Biochemist: The target is small ribosomal subunit protein uS17 from Planctomycetota: MSHLSEINVPEKAPRRIGIVESDARDMTRKVVINYSVKHPKYGKYIRRRTVLQVHDAKNESHNGDRVEVAECRPISKTKSWVLTRVVEKAVGSE

The starting nanobody, numbered sequentially, is: QVQLVESGGGLVQAEGSLRLSCLVSGDISSYNYMGWYRQAPGKQREFVARISVYGSTYYADSVRGRFTISKDNSKKTLYLQMGSLQPEDTAVYYCRLIGSSSYWGQGTQVTVSS

Computed backbone of the complex, before any changes:
């Protein structure tokens, strides 16, 4: 069993809502948050995206799912978020 | 604030075709995909199709091969081309914008008669 089978998430840890864009890796998900910001000089909106590497120990989230993730102690160099729940499945969810 | 307005619903004969449109207004720069859902009388709302910002499409098994989702970014419009329609496709069809937040249209009725 991996040493990563249990991830302790503090109650006050920062939480984000995003979309799973890749579920190709075992226990790891690419979660994307798209947003826009107003350009400080020209005033038009500019698209931005945040890409999170998310630990999904049970492989319960899949491409297209809307998920809640929480910040945690680094699991690896690039992975410091953990899946807390699947907010809405992309297919067949109620 | 985002508004979604569906149009193109109506009464159509079985085996017929219909094209739904969804006009999106407001700031749409924060979505990941857009989609269509439907709700038949006495049933739960179900997924029909979605299209990502990059154009990748995904369909429910019940409509794959008969329905085509597409979008026109310049017109801020989402489309659903429905072919080979059957009475079981009768439902209210809803347009949806999905990201960190989610927005629903008010729906358009599609009725397929024999």
């Amino acid at each position: 069993m991996s040493h990563l089978s249990e991830i302790n998430v503090p109650e006050k840890a920062p939480r984000r809502i995003g979309i799973v864009e890749s579920d190709a890796r075992d226990m790891t998900r690419k979660v994307v948050i798209n947003y826009s910001v107003k350009h400080p000089k020209y005033g038009k909106y500019i698209r931005r995206r945040t890409v999170l590497q998310v630990h999904d120990a049970k492989n319960e989230s899949h491409n297209g799912d809307r998920v809640e993730v929480a910040e945690c102690r680094p699991i690896s160099k690039t992975k410091s978020w953990v899946l807390t729940r699947v907010v809405e499945k992309a297919v067949g969810s109620e | 604030q985002v508004q979604l307005v569906e149009s193109g619903g109506g009464l159509v004969q079985a085996e017929g075709s219909l094209r739904l449109s969804c006009l999106v207004s407001g700031d749409i720069s924060s979505y990941n995909y857009m989609g269509w859902y439907r709700q038949a009388p006495g049933k739960q709302r179900e997924f029909v199709a979605r299209i990502s910002v990059y154009g990748s499409t995904y369909y429910a098994d019940s409509v794959r091969g008969r329905f085509t989702i597409s979008k026109d970014n310049s017109k801020k419009t989402l489309y659903l081309q429905m072919g080979s329609l059957q009475p079981e496709d009768t439902a209210v069809y809803y347009c949806r914008l999905i990201g960190s937040s989610s927005y629903w249209g008010q729906g358009t009725q599609v009725t397929v008669s024999s």

All structures and binding outcomes here are computed predictions, not measurements.

The first candidate changes binder tyrosine 33 to lysine and serine 100 to asparagine. What is the expected outcome?

Structural biologist: Tyr33 rests against target Ile19 and Gly64, while Ser100 hydrogen-bonds with target Ile17 and Arg66. Binding is likely much impaired relative to the start. No reliable bound structure emerges, and neither change can be blamed alone.

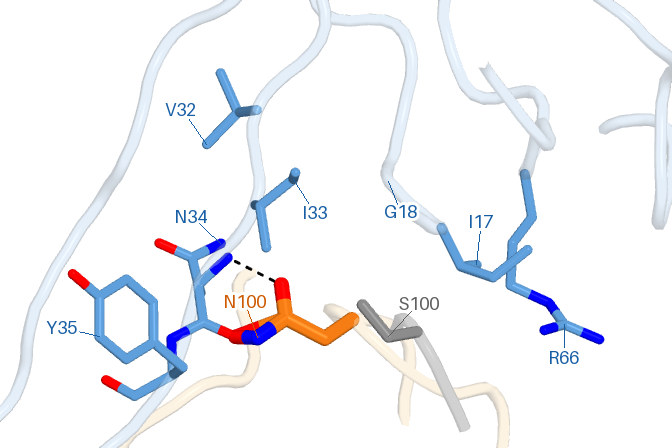
Serine 100 to asparagine near target Ile17 and Arg66, with the old side chain gray, the new orange and target residues blue. Dashes in these pictures mark polar contacts in a single prediction; a bond that most other predictions lack is treated as absent in the text.

Biochemist: How does serine 29 to asparagine with tyrosine 33 to lysine fare?

Structural biologist: Ser29 hydrogen-bonds to target Ser36, and Tyr33 covers target Ile19. This pair fares far worse in prediction, with no settled placement. Both failures share Lys33, suggesting, without proving, that the ring matters.

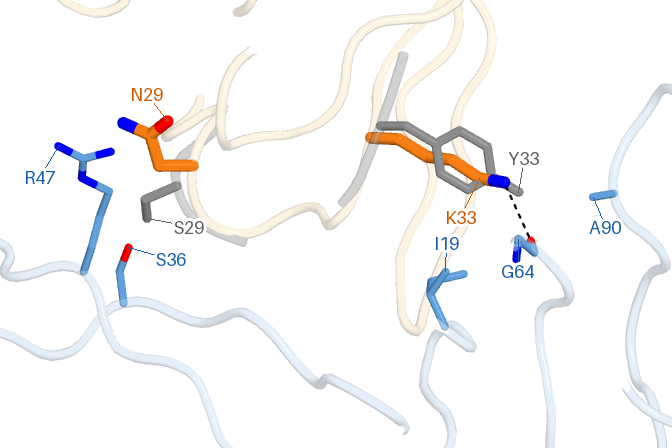
Tyrosine 33 to lysine and serine 29 to asparagine near target Ile19 and Ser36.

Biochemist: Does serine 29 to leucine alone weaken the interaction?

Structural biologist: It replaces the serine bonded to target Ser36, and yes, the modelled interaction weakens greatly. The new contacts are uncertain; a branched, greasy side chain may suit this polar spot poorly.

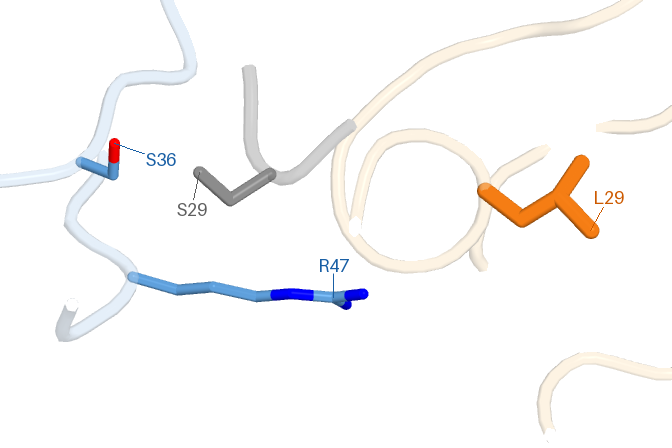
Serine 29 to leucine, overlaid on the earlier pose, near target Ser36 and Arg47.

Biochemist: Serine 102 to tryptophan: keep, cut or indifferent?

Structural biologist: Ser102 only grazes target Arg66. Cut; predicted binding worsens sharply. The large ring may not fit, though there is no dependable structure to confirm that.

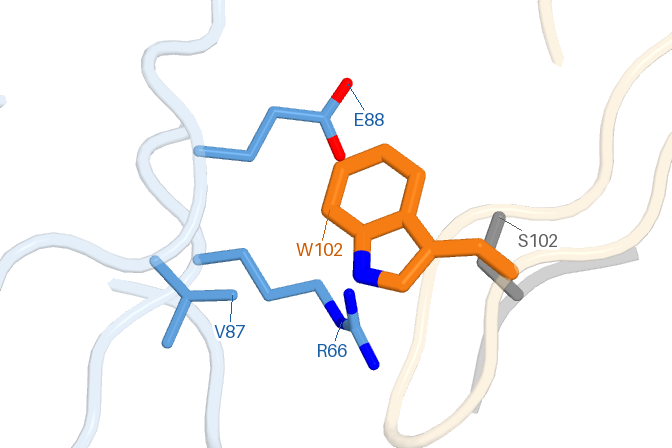
Serine 102 to tryptophan, overlaid on the earlier pose, near target Arg66 and Glu88.

Biochemist: What happens to predicted affinity with tyrosine 58 to phenylalanine, glycine 99 to asparagine and serine 102 to alanine?

Structural biologist: Tyr58 lies against target Val91, Gly99's backbone bonds to target Arg66, and Ser102 brushes that arginine. Predicted affinity falls steeply. With three changes and no clear placement, the cause stays open.

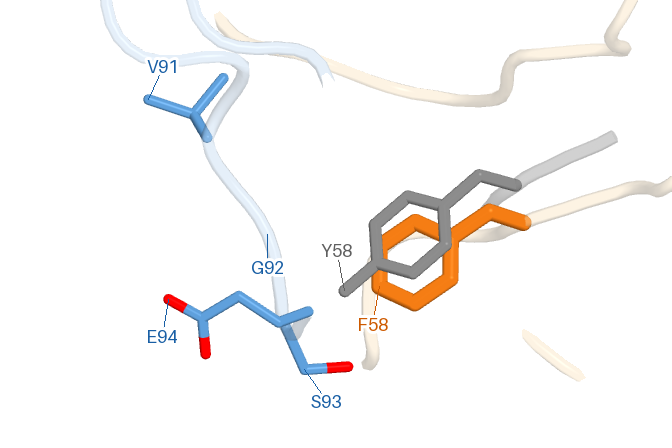
Tyrosine 58 to phenylalanine near target Val91 and Glu94.

Biochemist: Any binding penalty from serine 30 to tyrosine with tyrosine 54 to aspartate?

Structural biologist: Ser30 sits against target Tyr35, and Tyr54 hydrogen-bonds to target Arg49. Yes, a large predicted penalty. The complex is unresolved, so I cannot separate added bulk at 30 from the lost ring at 54.

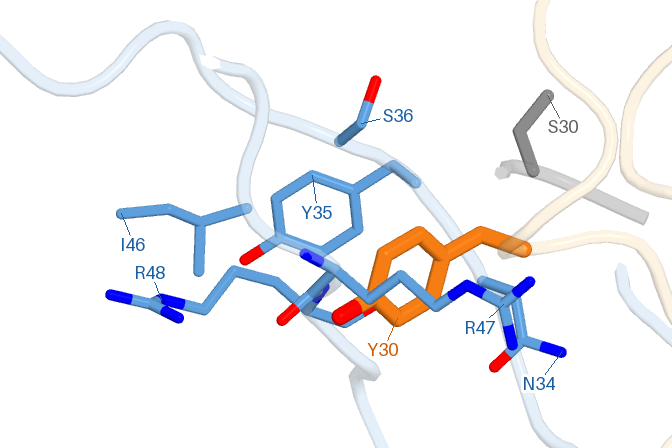
Serine 30 to tyrosine, overlaid on the earlier pose, near target Asn34 and Tyr35.

Biochemist: Give the expected outcome of serine 29 to asparagine, arginine 50 to threonine and serine 101 to arginine.

Structural biologist: Ser29 bonds to target Ser36, Arg50 skims the target around Gly64 and Val91, and Ser101 grazes target Arg66. Binding is likely much impaired, with no trustworthy contacts to explain why.

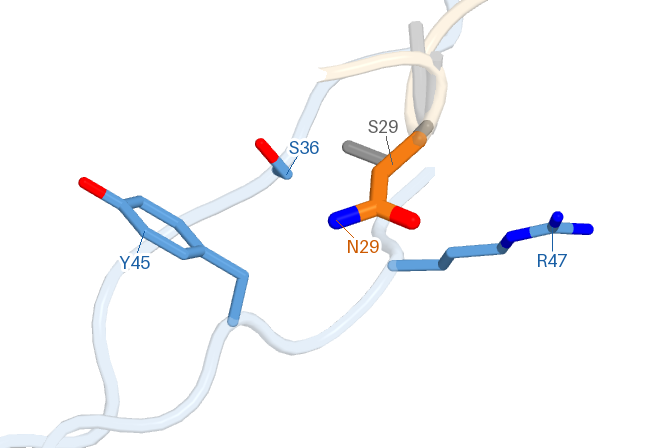
Serine 29 to asparagine, overlaid on the earlier pose, near target Ser36 and Arg47.

Biochemist: How does serine 101 to tryptophan compare with the current lead?

Structural biologist: Ser101 hardly meets target Arg66. The candidate fares about equally in prediction and is not carried forward. Tryptophan also just grazes that arginine, suggesting room to spare. Binder Asp27 gains a salt bridge and Ser29 a hydrogen bond to target Arg47, without evident benefit.

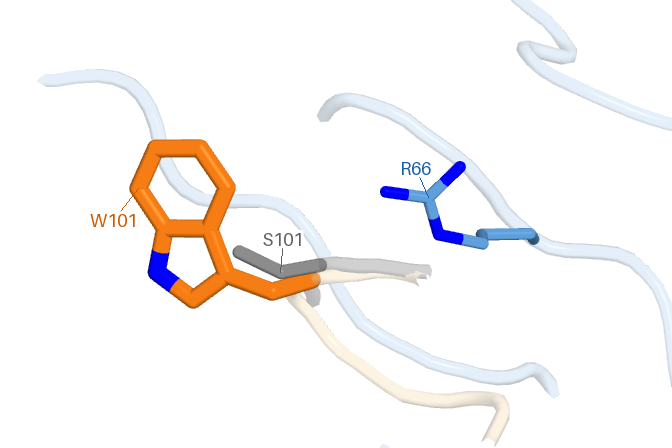
Serine 101 to tryptophan near target Arg66.

Biochemist: Does asparagine 32 to phenylalanine with tyrosine 54 to aspartate weaken the interaction?

Structural biologist: Asn32 leans on target Ile19, and Tyr54 bonds to target Arg49. Yes, the computed interaction weakens. The binder's placement is uncertain, and either change could be responsible.

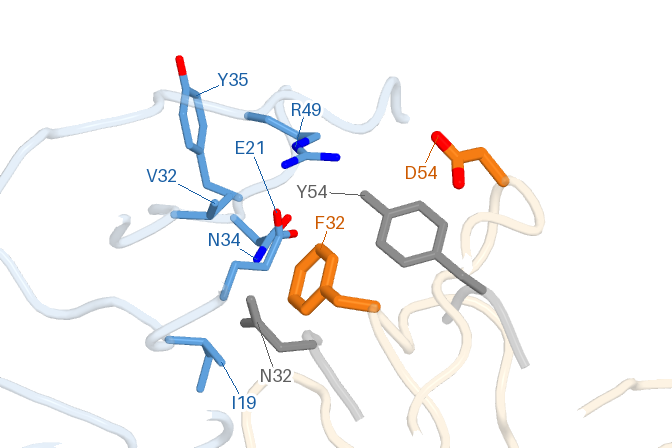
Asparagine 32 to phenylalanine and tyrosine 54 to aspartate near target Ile19, Glu21 and Arg49.

Biochemist: Your call on glycine 99 to proline?

Structural biologist: Gly99 bonds through its backbone to target Arg66. Cut; predicted binding is far worse. No convincing complex forms, perhaps because proline forbids a loop shape that glycine allows.

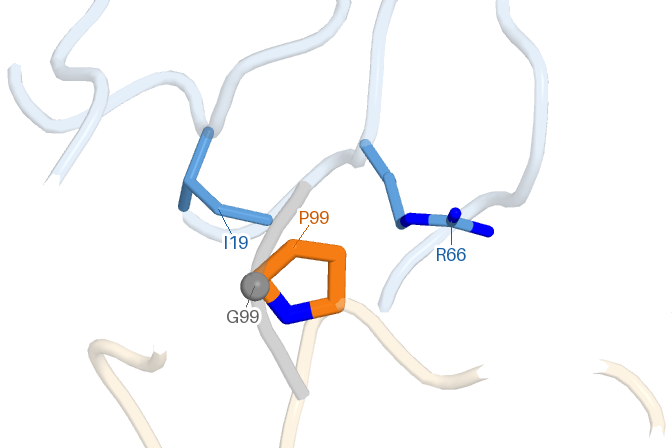
Glycine 99 to proline, overlaid on the earlier pose, near target Ile19 and Arg66.

Biochemist: How does predicted affinity respond to changing arginine 50 to asparagine?

Structural biologist: Arg50 lightly touches target Asn63, Gly64, Ala90 and Val91. Predicted affinity falls sharply, leaving no reliable arrangement. Such faint contacts do not explain so large a loss.

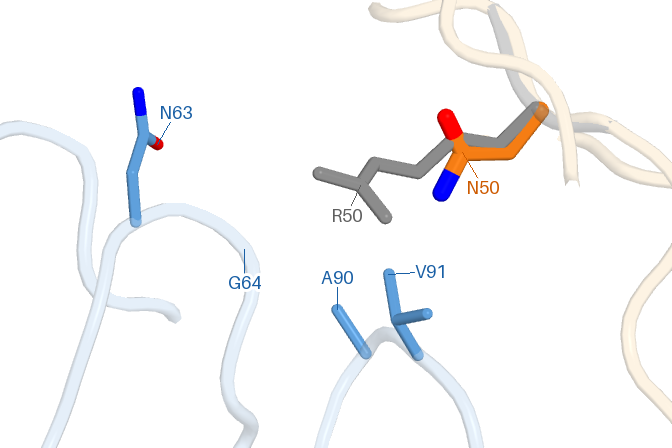
Arginine 50 to asparagine, overlaid on the earlier pose, near target Gly64 and Val91.

Biochemist: Any penalty from serine 29 to lysine, serine 30 to glycine and valine 53 to leucine?

Structural biologist: Ser29 bonds to target Ser36, Ser30 meets target Tyr35, and Val53 has no steady contact. None; it is a predicted bonus, and this becomes the current lead. Lys29 makes backbone hydrogen bonds with target Ser36, while Gly30 and Leu53 brush target Asn34. Binder Asn32 gains a hydrogen bond to target Glu21, and binder Asp27 loses its bond to target Ser36. The CDR1 loop may lie better along the target strand, but no single change earns the credit.

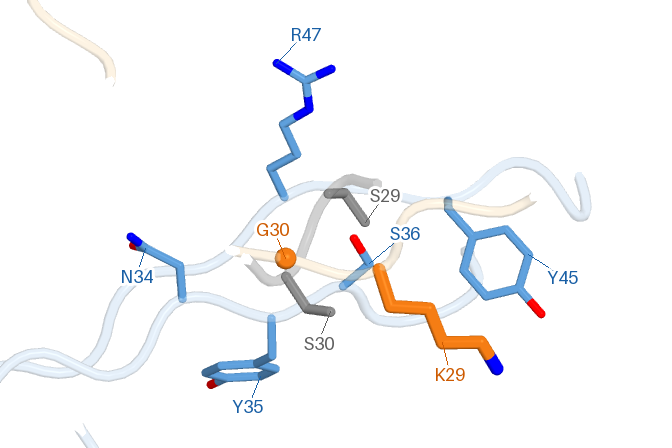
Serine 29 to lysine and serine 30 to glycine near target Asn34, Tyr35 and Ser36.

Biochemist: What do you expect from glycine 99 to lysine?

Structural biologist: Gly99 still has its backbone bond to target Arg66. Binding is likely much impaired relative to the current lead, with no clear geometry. Every candidate replacing this glycine has suffered, so a side chain may not fit there.

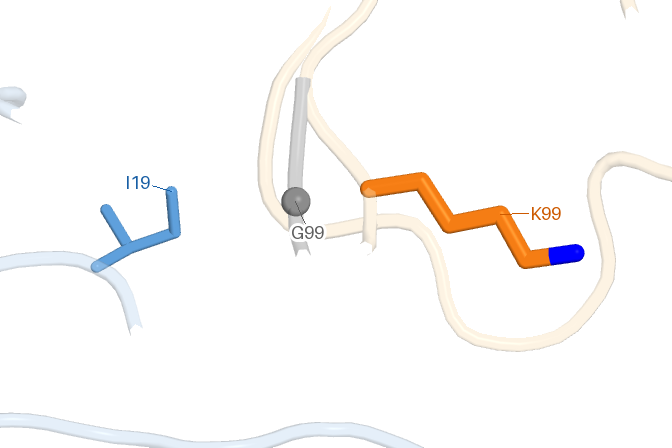
Glycine 99 to lysine near target Ile19.

Biochemist: How does serine 101 to proline fare?

Structural biologist: Ser101 only skims target Arg66. The candidate fares far worse in prediction and cannot be placed reliably. Since tryptophan is tolerated here, proline's backbone constraint is a likelier cause than size.

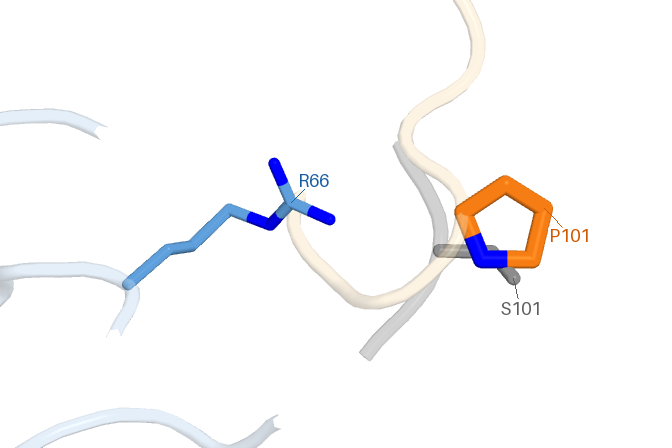
Serine 101 to proline, overlaid on the earlier pose, near target Arg66.

Biochemist: Does isoleucine 98 to leucine weaken the interaction?

Structural biologist: Ile98 rests on target Arg66. No, the modelled interaction tightens, making this the current lead. Leu98 settles against target Ile19 instead, plausibly a better hydrophobic match. Binder Tyr37 now meets target Val91, binder Phe47 shifts from that valine to target Glu94, and binder Tyr54 lies against target Arg49. Target Arg66 loses its bond to binder Gly99 but no longer sits close to binder Arg96, which may ease charge repulsion.

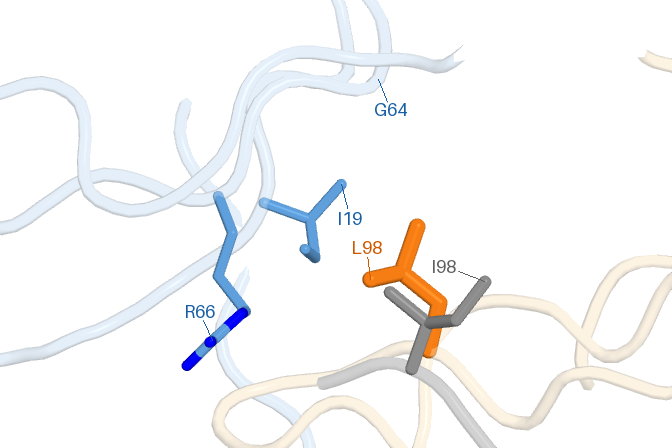
Isoleucine 98 to leucine near target Ile19 and Arg66.

Biochemist: Asparagine 32 to tyrosine: keep, cut or indifferent?

Structural biologist: Asn32 touches target Ile19 and hydrogen-bonds to target Glu21 and the backbone of target Val32. Cut; predicted binding worsens greatly. The new contacts are unknown, but a bulky ring probably cannot reproduce the small amide's bonds.

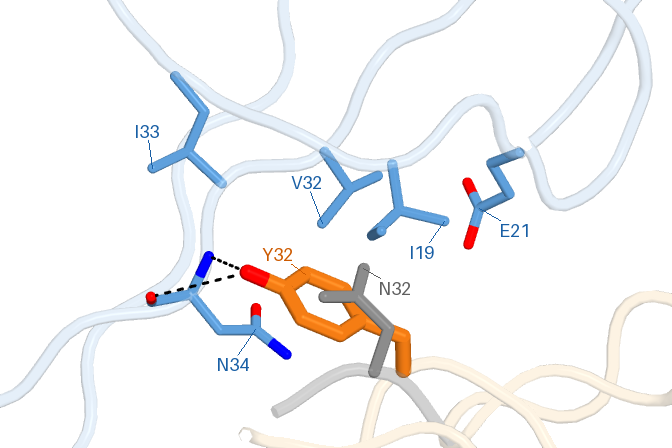
Asparagine 32 to tyrosine near target Ile19, Glu21 and Val32.

Biochemist: Describe the effect of serine 100 to glycine on predicted affinity.

Structural biologist: Ser100 nestles against target Ile17, bonds to its backbone, and makes a backbone bond to target Arg66. Predicted affinity falls. Glycine keeps only the arginine bond, and binder Ser102 stops pressing on that arginine. The missing hydroxyl probably helped anchor the loop.

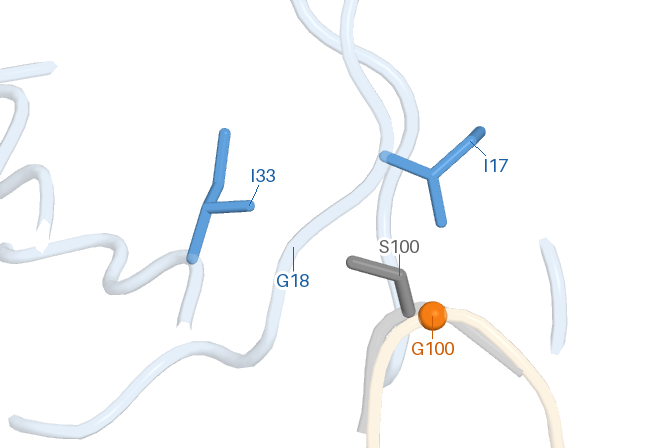
Serine 100 to glycine near target Ile17 and Gly18.

Biochemist: Any penalty from tyrosine 54 to glutamate with serine 101 to asparagine?

Structural biologist: Tyr54 lies against target Arg49, and Ser101 grazes target Arg66. None; predicted binding improves, and both changes join the current lead. Glu54 forms a salt bridge with target Arg49, while Asn101 stays peripheral. Charge pairing is a plausible reason, though neither change is tested alone.

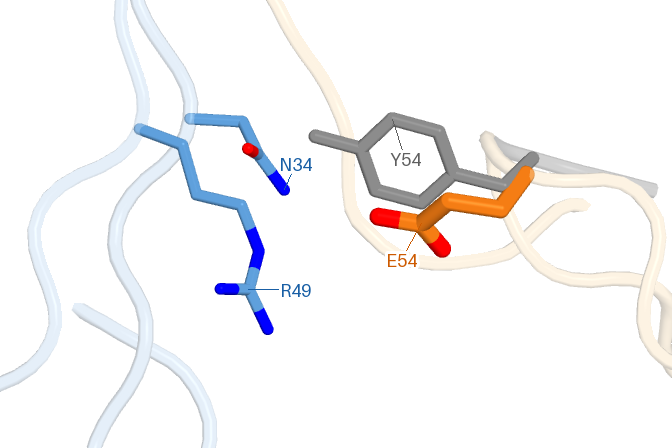
Tyrosine 54 to glutamate near target Asn34 and Arg49.

Biochemist: What is the expected outcome of tyrosine 33 to arginine?

Structural biologist: Tyr33 covers target Ile19. Binding is likely much impaired, and no dependable complex emerges. As with lysine, a charged chain seems a poor substitute for a ring on this hydrophobic spot.

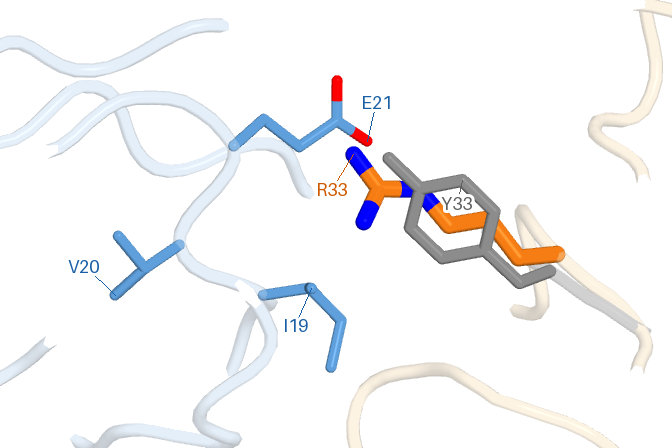
Tyrosine 33 to arginine, overlaid on the earlier pose, near target Ile19 and Glu21.

Biochemist: Which design is best overall?

Structural biologist: The one carrying Lys29, Gly30, Leu53, Glu54, Leu98 and Asn101. It is predicted to bind far better than the start, with a confidently modelled interface: QVQLVESGGGLVQAEGSLRLSCLVSGDIKGYNYMGWYRQAPGKQREFVARISLEGSTYYADSVRGRFTISKDNSKKTLYLQMGSLQPEDTAVYYCRLLGSNSYWGQGTQVTVSS

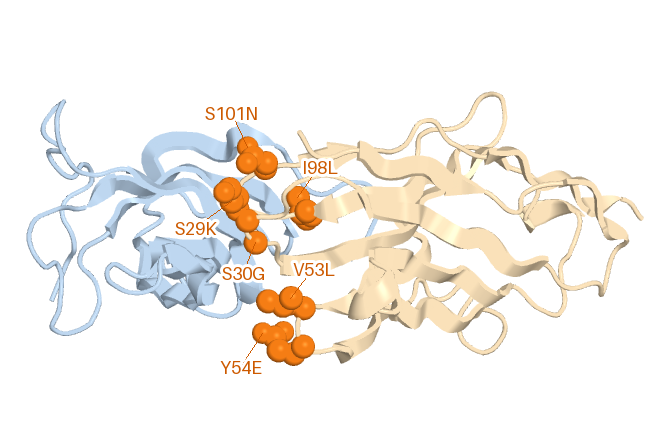
The whole final complex, target pale blue and binder pale orange, with side chains that differ from the start as orange spheres.

Biochemist: What does this target want from a binder?

Structural biologist: The predictions favor hydrophobic cover for target Ile19, from an aromatic ring at binder position 33 and leucine at 98. Around it they favor small hydrogen-bonding side chains: Asn32 for target Glu21 and Val32, and Ser100 for target Ile17. Binder positions 29 and 31 hold target Ser36 and Asn34 through backbone bonds, with Lys29 supported only alongside Gly30 and Leu53.

Opposite charges pair binder Glu54 with target Arg49 and binder Arg96 with target Glu88, while the binder's framework residues Tyr37, Arg45 and Trp104 gather around target Val91. The shorter aspartate at 54 appears only in losing pairs, so it cannot be assumed to replace glutamate.

In the binder, the predictions favor keeping Gly99 and Arg50, and avoiding positive charge at 33, aromatic rings at 32, a lone change to leucine at 29, proline at 101 and tryptophan at 102.